The target was a PqqD family protein from Clostridium.

Target sequence: MNEVNVFYITGKKNLIFRKEGECFISFDPLALEFVKINLIGSEILYLISKKYEFSDILQYFVDKYNVDKKTIYGDLVEFLKRYTCLGIIYELLVYLKFPIGVLTDDVQFQK

Starting nanobody, numbered sequentially rather than by an antibody scheme: DVQLQASGGGSVQAGGSLRLSCVASQNIFDFLMMGWYRQVPGSQRERVALIEGDETYYAGSVEGRFTISRDNAKNSIYLQMNNLKPEDSAVYYCRALARKFYWGQGTQVTVSS

In silico complex, binder last:
């Protein structure tokens, strides 16, 4: 991850993530503003951009941080529920077998 | 499909050293993460060491004694094991994350007191 300076996710709109210092910056095409994404959130989105399935993403973080799978699951879900562009990547997350029912309980993401 | 071949195991006395090697069938430059795990009979496999780019991660029980390294030109990772203890005796496996996780065959390490 530390050698990655840019990555993108194609969904309903194209999302571009550029490294700025120790975080990534992305343009939110719905809110028309730049947003800062912390290093862990950027790592999650990078693995999504590489088309890793949810179970492999879980195992990656379990192995890397030596933390139990239930804790990692909660952290991933919390990040994604707060991610303002979740709806843009929704179909990709379905394809990658993410727990969509859990992620879309928040009314704000259904638009 | 990625194939991983681990080697370098053997028998040593406590305090000795061994160096494990794991050779991949594809360029490891494209792998996101590689590492070493170990298992004794009747136990779950445990993480020993991981390497991701220039970052390394170790189990607390081996930190300061073991060093993981990578050689992209040889498509290999290594585990230098120093100051070995009887509790380090296990089958050692290498693992890689490319598009999926892959395991290598194990190599036996036996440390005598």
């Amino acid at each position: 991850m530390n050698e990655v300076n840019v990555f993108y996710i194609t969904g309903k709109k194209n999302l571009i993530f550029r490294k700025e210092g120790e975080c990534f910056i992305s343009f939110d095409p719905l809110a028309l503003e730049f947003v800062k994404i912390n290093l862990i959130g950027s790592e999650i989105l990078y693995l999504i951009s590489k088309k890793y399935e949810f179970s492999d993403i879980l195992q990656y973080f379990v192995d890397k941080y030596n933390v139990d799978k239930k804790t990692i699951y909660g952290d991933l879900v919390e990040f994604l529920k707060r991610y303002t562009c979740l709806g843009i990547i929704y179909e990709l997350l379905v394809y990658l077998k993410f727990p969509i029912g859990v992620l879309t309980d928040d009314v704000q993401f259904q638009k | 499909d990625v194939q991983l071949q681990a080697s370098g195991g053997g028998s040593v006395q406590a305090g000795g050293s061994l160096r494990l090697s794991c050779v991949a069938s594809q360029n490891i430059f494209d792998f996101l993460m590689m590492g070493w795990y170990r298992q004794v009979p009747g136990s779950q496999r445990e993480r020993v060491a991981l390497i991701e780019g220039d970052e390394t991660y170790y189990a607390g029980s081996v930190e300061g004694r073991f060093t993981i390294s990578r050689d992209n030109a040889k498509n290999s990772i290594y585990l230098q094991m120093n100051n070995l203890k009887p509790e380090d005796s296990a089958v050692y496996y290498c693992r890689a994350l490319a598009r999926k996780f892959y395991w290598g065959q194990g190599t036996q390490v036996t440390v005598s007191s």

All structures and binding changes described here were computed, not measured.

## Round 1: F101W

F101W, in CDR3, was expected to strengthen the complex. The phenylalanine had rested against target Q59 and Y60. Tryptophan kept both contacts, reached target D56 and hydrogen-bonded to its backbone. The larger ring and its NH donor, which phenylalanine lacks, probably explained the gain. Elsewhere, binder Y37 settled against target D63, and binder D54 came near the like-charged target E3. This variant became the parent, the design on which further changes were made.

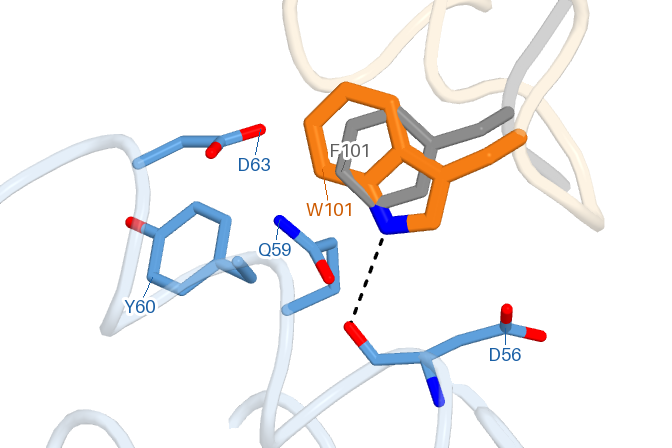
F101W, with the old side chain gray, the new one orange, and target D56, Q59, Y60 and D63 blue. Only one of the repeated predictions is pictured each time, with dashes for its possible hydrogen bonds; the text follows the consensus of the predictions, so the two can differ.

## Round 2: L50A, E52D, Y57H

For binding, the CDR2 changes L50A, E52D and Y57H were predicted to be highly detrimental. In the parent, L50 touched target D63 and Y57 lay against target K64. Binder E52 formed a salt bridge with that lysine and hydrogen bonds to target Y60 and the M1 backbone. Smaller side chains may have fallen short of these partners, but the variant could not be placed reliably.

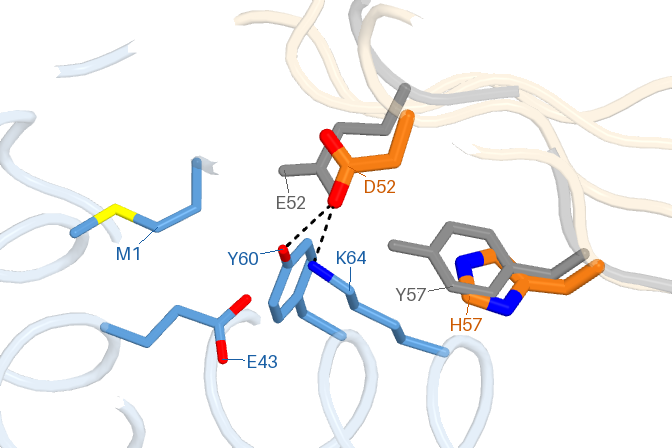
E52D and Y57H with target M1, E43, Y60 and K64.

## Round 3: L32P, G53Y, R99M

Against the parent, L32P, G53Y and R99M were predicted to make a much poorer binder. L32, in CDR1, had contacted target Y52 and Y60, whereas binder G53 and R99 had little contact to lose. No dependable pose emerged. Adding a proline and removing a glycine both restrict the backbone, so the loops may have changed shape.

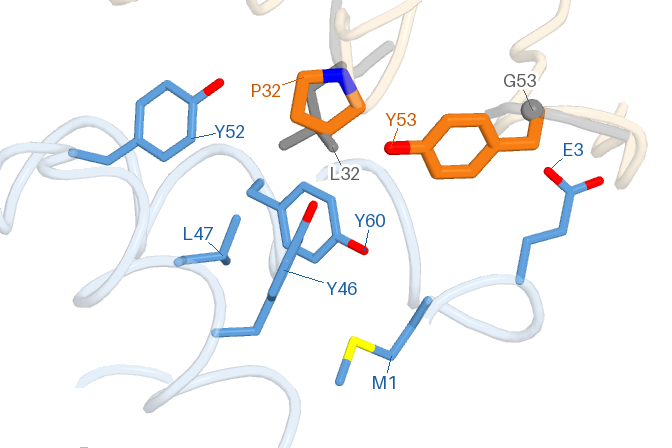
L32P and G53Y with target M1, E3, Y46, L47, Y52 and Y60.

## Round 4: L32I

L32I alone was expected to weaken the complex. Isoleucine is as large as leucine but branches nearer the backbone, which may have fitted less well against target Y52 and Y60. The variant's position was too uncertain to confirm this.

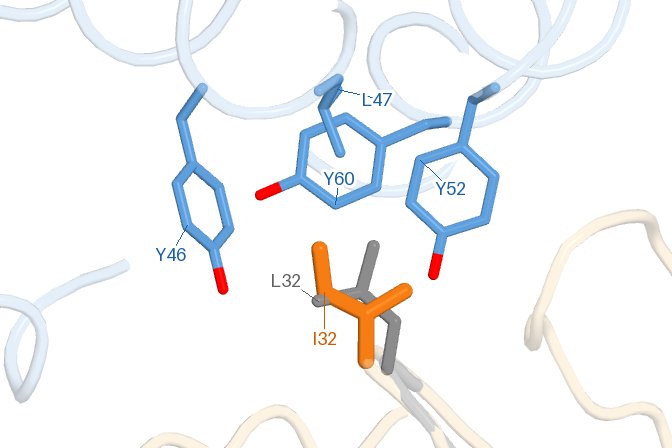
L32I with target Y46, L47, Y52 and Y60.

## Round 5: E52K, Y57S, R99E

E52K, Y57S and R99E were computed to be very harmful to binding. Only the parent's contacts were reliable enough to interpret. They suggested that lysine at binder position 52 would repel target K64, formerly its salt-bridge partner, while serine would offer K64 much less surface than the Y57 ring had. Binder R99 had only grazed target Y52 and D56.

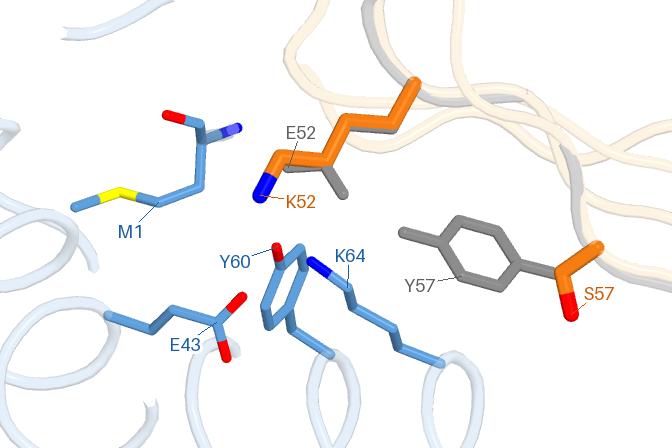
E52K and Y57S overlaid on the parent's pose, with target M1, E43, Y60 and K64.

## Round 6: M33Y, L97F, W101F

M33Y, L97F and W101F were predicted to leave a far poorer binder than the parent, with no trustworthy pose. All three original residues had touched target Y60. Two new rings may have crowded that tyrosine, and W101F removed the donor to the target D56 backbone.

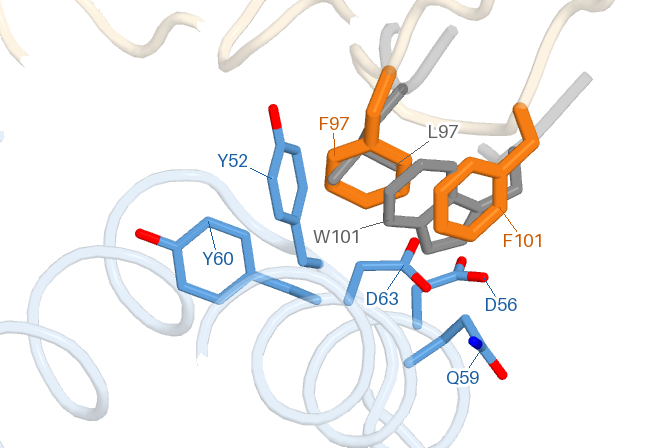
W101F and L97F with target Y52, D56, Q59, Y60 and D63.

## Round 7: Y57F, R95H, A98V

Y57F, R95H and A98V were expected to weaken the complex greatly. In the parent, Y57 met target K64, R95 paired with target D63, and the A98 backbone hydrogen-bonded to target Y52. Histidine is shorter than arginine and mostly neutral, so a lost salt bridge was a plausible cause, though the new contacts could not be established.

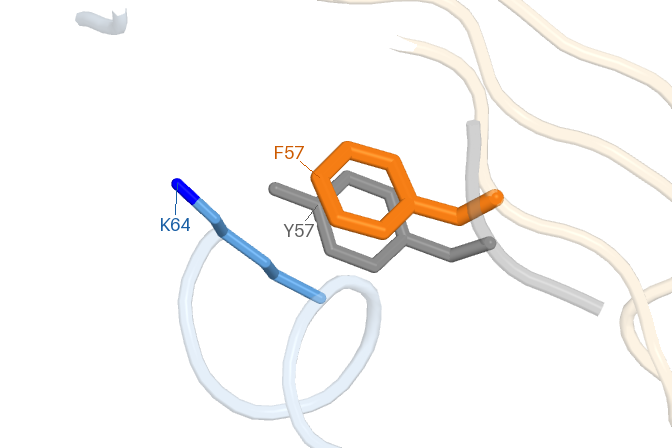
Y57F with target K64.

## Round 8: M33L, E55R, W101F

For binding, M33L, E55R and W101F were modelled as strongly detrimental. Binder M33 had lain against target Y60 and K64, and E55 had hydrogen-bonded to target N2. Giving up the tryptophan's gain from round 1 probably contributed, but without a reliable pose the blame could not be divided.

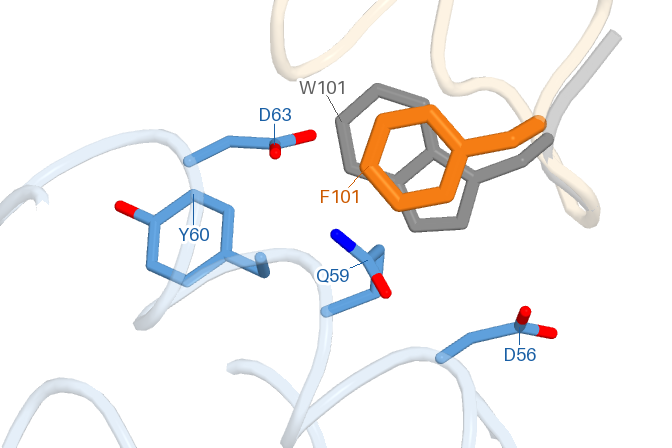
W101F with target D56, Q59, Y60 and D63.

## Round 9: L32E, E55R, A98V

Against the parent, which still carried only F101W, the changes L32E, E55R and A98V were predicted to give a better binder. E32 gave up leucine's contact with target Y60 but stayed against target Y52 and hydrogen-bonded to both Y46 and Y52. Tyrosines offer hydroxyls as well as rings, so a carboxylate can suit a patch that looks hydrophobic.

Binder R55 lost the hydrogen bond to target N2, still touched it, and gained a salt bridge with target E22. V98 only brushed target Y52, whose hydrogen bond passed to the backbone of binder R99. The new polar contacts probably helped, though no change was isolated. All three were carried forward.

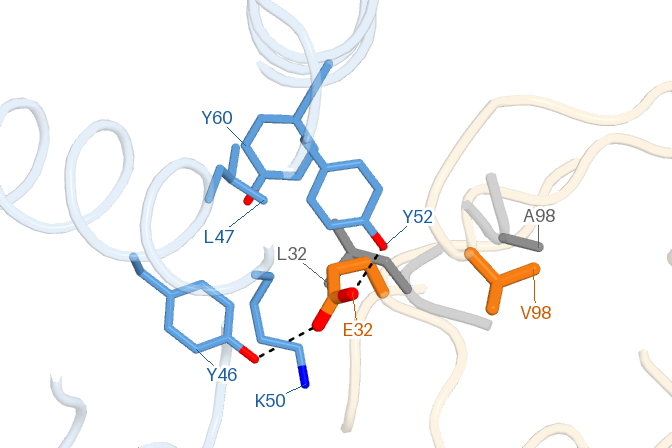
L32E and A98V with target Y46, L47, K50, Y52 and Y60.

## Round 10: E52K, R55K, W101K

E52K, R55K and W101K were expected to weaken the complex severely, and no clear binding arrangement was found. R55K kept the charge that had paired with target E22. The other changes looked more disruptive: E52K again reversed the charge facing target K64, and W101K removed the ring covering target D56, Q59 and Y60.

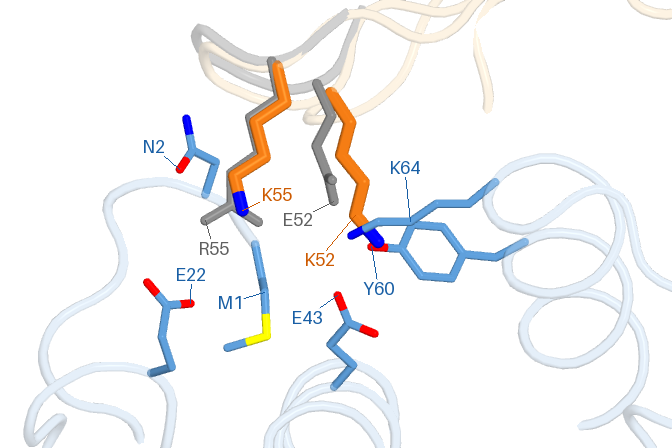
E52K and R55K overlaid on the parent's pose, with target M1, N2, E22, E43, Y60 and K64.

## Round 11: M33L, D54Y, R99G

For binding, M33L, D54Y and R99G were predicted to be beneficial. Binder D54 had sat near target E3, acid beside acid, whereas the neutral Y54 rested against target N2. Relief of that repulsion was one possible explanation. L33 kept methionine's contact with target Y60 but not K64, and G99 preserved the hydrogen bond to target Y52, which needed only backbone.

Nearby, binder E52 shifted its packing from target Y60 to K64, and binder R55 lost touch with target N2. The three changes entered the parent together, their separate contributions unknown.

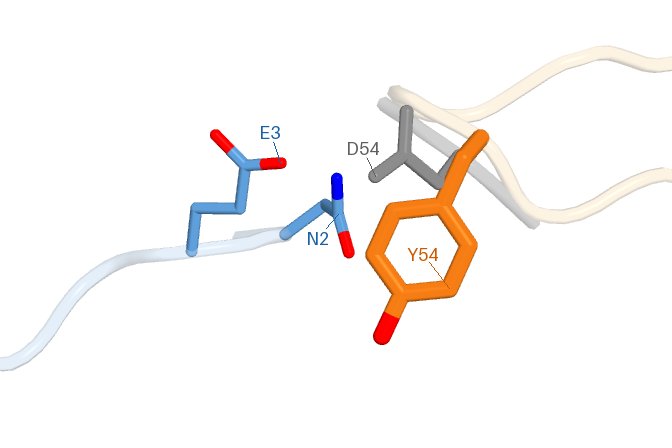
D54Y with target N2 and E3.

## Round 12: E52G, R55Y, Y57F

Against the new parent, E52G, R55Y and Y57F were predicted to make a much poorer binder. R55Y removed a positive charge that now lay near target K64, and Y57F retained a ring that could meet that lysine. Glycine, however, deleted the carboxylate linking the binder to target M1, Y60 and K64. That seemed the likeliest cause, although the pose was unresolved.

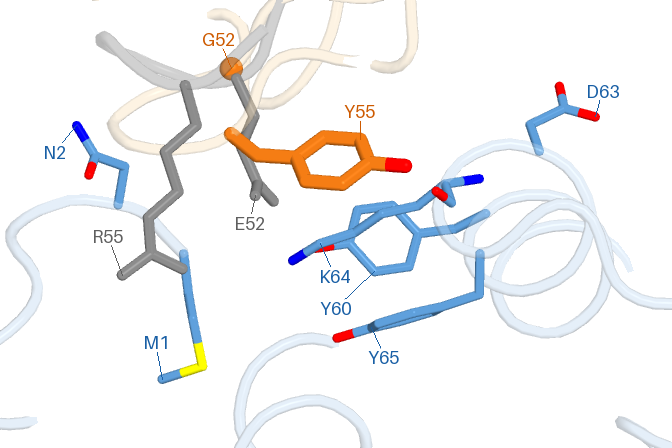
E52G and R55Y overlaid on the parent's pose, with target M1, N2, Y60, D63, K64 and Y65.

## Round 13: Y54D, L97F, G99R

Y54D, L97F and G99R were expected to weaken the complex greatly. Binder position 54 exchanged its contact with target N2 for a negative charge near target E3, and binder E52 lost its hydrogen bond to the target M1 backbone. Both may have been costly. F97 added target D56 to leucine's contacts with Y52 and Y60, while R99 kept the backbone bond to target Y52.

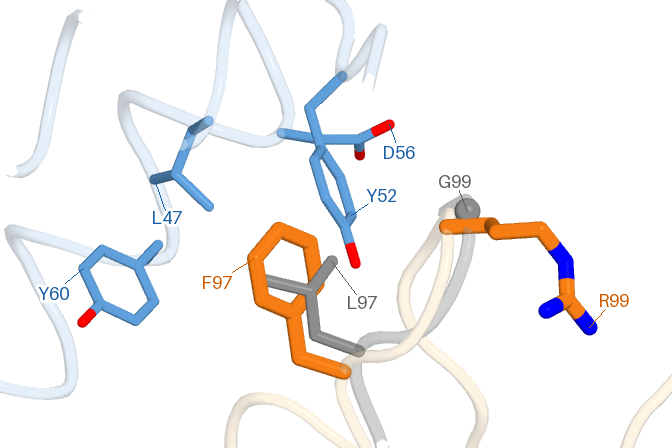
L97F and G99R with target L47, Y52, D56 and Y60.

## Round 14: L33M, Y54H, L97F

L33M, Y54H and L97F were computed to be detrimental to binding. M33 regained contact with target K64 and F97 again reached target D56, but H54 only skimmed target N2 and E3. Losing the tyrosine's fit against N2 may have mattered, and the added contacts brought no net benefit.

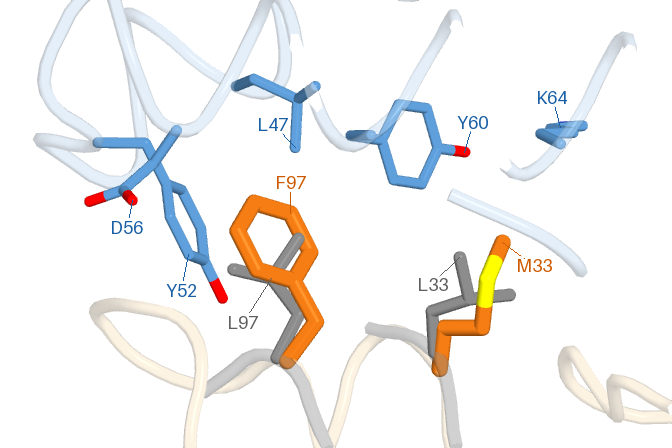
L97F and L33M with target L47, Y52, D56, Y60 and K64.

## Round 15: E52D

E52D alone was predicted to leave a far poorer binder than the parent. Aspartate kept the salt bridge with target K64 and found a hydrogen bond to target N2. It lost glutamate's hydrogen bonds to target Y60 and the M1 backbone, along with its packing against K64. Charge was apparently not enough: the site also seemed to need glutamate's extra methylene for reach. This change could also explain part of the loss in round 2.

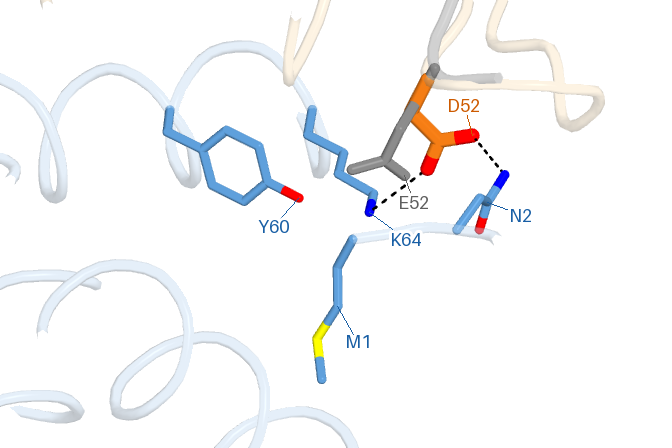
E52D with target M1, N2, Y60 and K64.

## Round 16: Y54M, L97T, W101R

Y54M, L97T and W101R were expected to weaken the complex sharply. T97 kept target Y52 but lost Y60, and R101 retained only target Q59 of the tryptophan's partners. M54 traded contact with target N2 for a backbone hydrogen bond to E3. Although binder E32 now touched target Y60 and binder K100 paired with target D56, these probably could not replace the nonpolar cover lost from Y60.

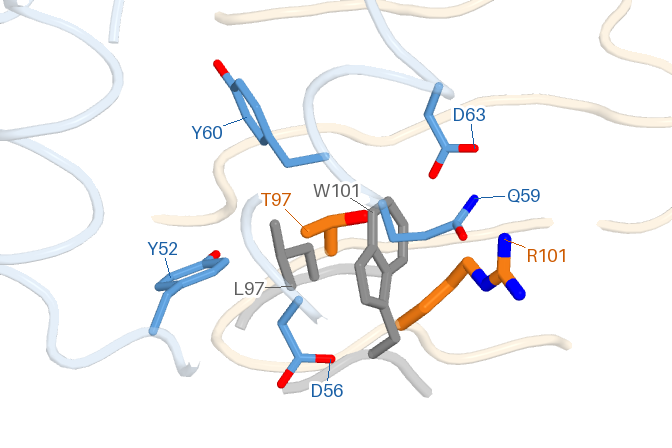
W101R and L97T with target Y52, D56, Q59, Y60 and D63.

## Round 17: E32L, Y54R, R55Y

For binding, E32L, Y54R and R55Y were predicted to be highly detrimental. The new CDR2 contacts looked reasonable, with R54 forming a salt bridge to target E3 and Y55 taking over contact with target N2. L32 lay against target L47, Y52 and Y60 but could not make glutamate's hydrogen bonds to Y46 and Y52. As in round 9, those bonds appeared valuable, though position 55 changed both times as well.

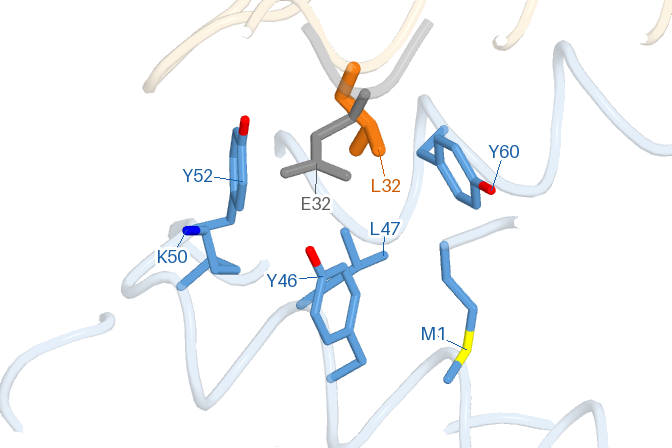
E32L with target M1, Y46, L47, K50, Y52 and Y60.

## Round 18: L97F

Against the parent, L97F alone was predicted to give a poorer binder. Phenylalanine kept leucine's contacts with target Y52 and Y60 and added D56, while binder W101 gained contact with target D63. These contacts did not explain the loss, though the rigid ring may have fitted awkwardly. The result suggested that L97F had also been a burden in rounds 13 and 14.

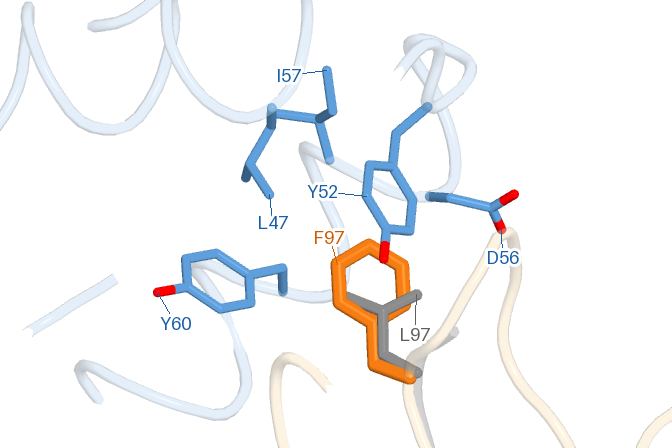
L97F with target L47, Y52, D56, I57 and Y60.

## Round 19: L50Y, R95Q, K100R

L50Y, R95Q and K100R were expected to weaken the complex. Y50 touched target D63 as leucine had, and R100, like the lysine, hardly met the target. The neutral Q95 lost arginine's salt bridge with target D63, and binder Y37 lost its hydrogen bond and packing there, although binder R47 gained some packing. A thinner polar network around that aspartate was the probable cause.

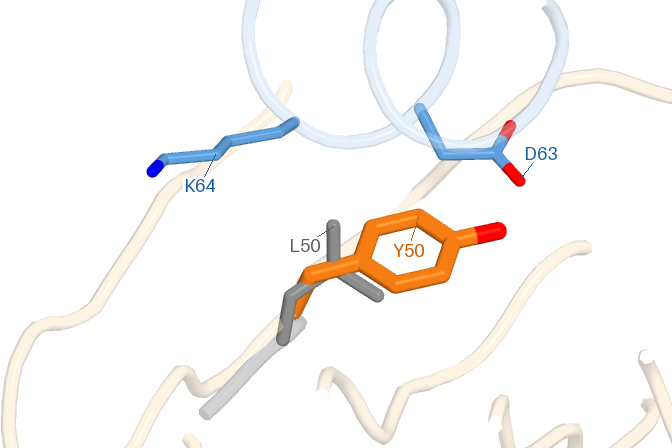
L50Y with target D63 and K64.

## The final design

The best design came from round 11. It carried L32E, M33L, D54Y, E55R, A98V, R99G and F101W, and was predicted to bind far better than the starting nanobody, with moderate confidence in the modelled interface.

Final sequence: DVQLQASGGGSVQAGGSLRLSCVASQNIFDFELMGWYRQVPGSQRERVALIEGYRTYYAGSVEGRFTISRDNAKNSIYLQMNNLKPEDSAVYYCRALVGKWYWGQGTQVTVSS

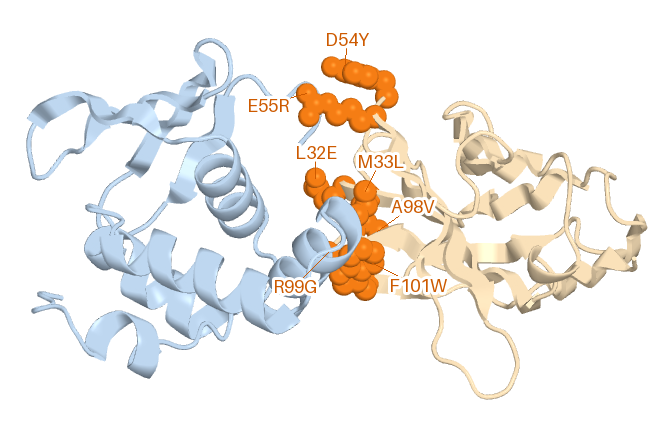
The final complex, with the target pale blue, the binder pale orange and side chains that differ from the start as orange spheres.

## What the predictions favored

The predictions favored well-fitted nonpolar cover over target Y60, from tryptophan at binder position 101 and leucine at 97, with L33 alongside. They also favored glutamate at binder position 52, which reached target M1, Y60 and K64. Every variant that replaced it was predicted to bind far worse.

Support elsewhere came mainly from combined changes and was less certain. It pointed to glutamate at binder position 32 for the hydroxyls of target Y46 and Y52, tyrosine at 54 against target N2, and arginine at 95 to hold target D63 together with framework Y37. Binder L50 and Y57 stayed against target D63 and K64 but were never changed alone, while position 99 made its bond through the backbone.

The predictions argued against shortening or reversing the acid at binder position 52, placing phenylalanine at 97, or giving up the tryptophan at 101. More tentatively, they disfavored an acid near target E3 and the loss of the positive charge facing target D63.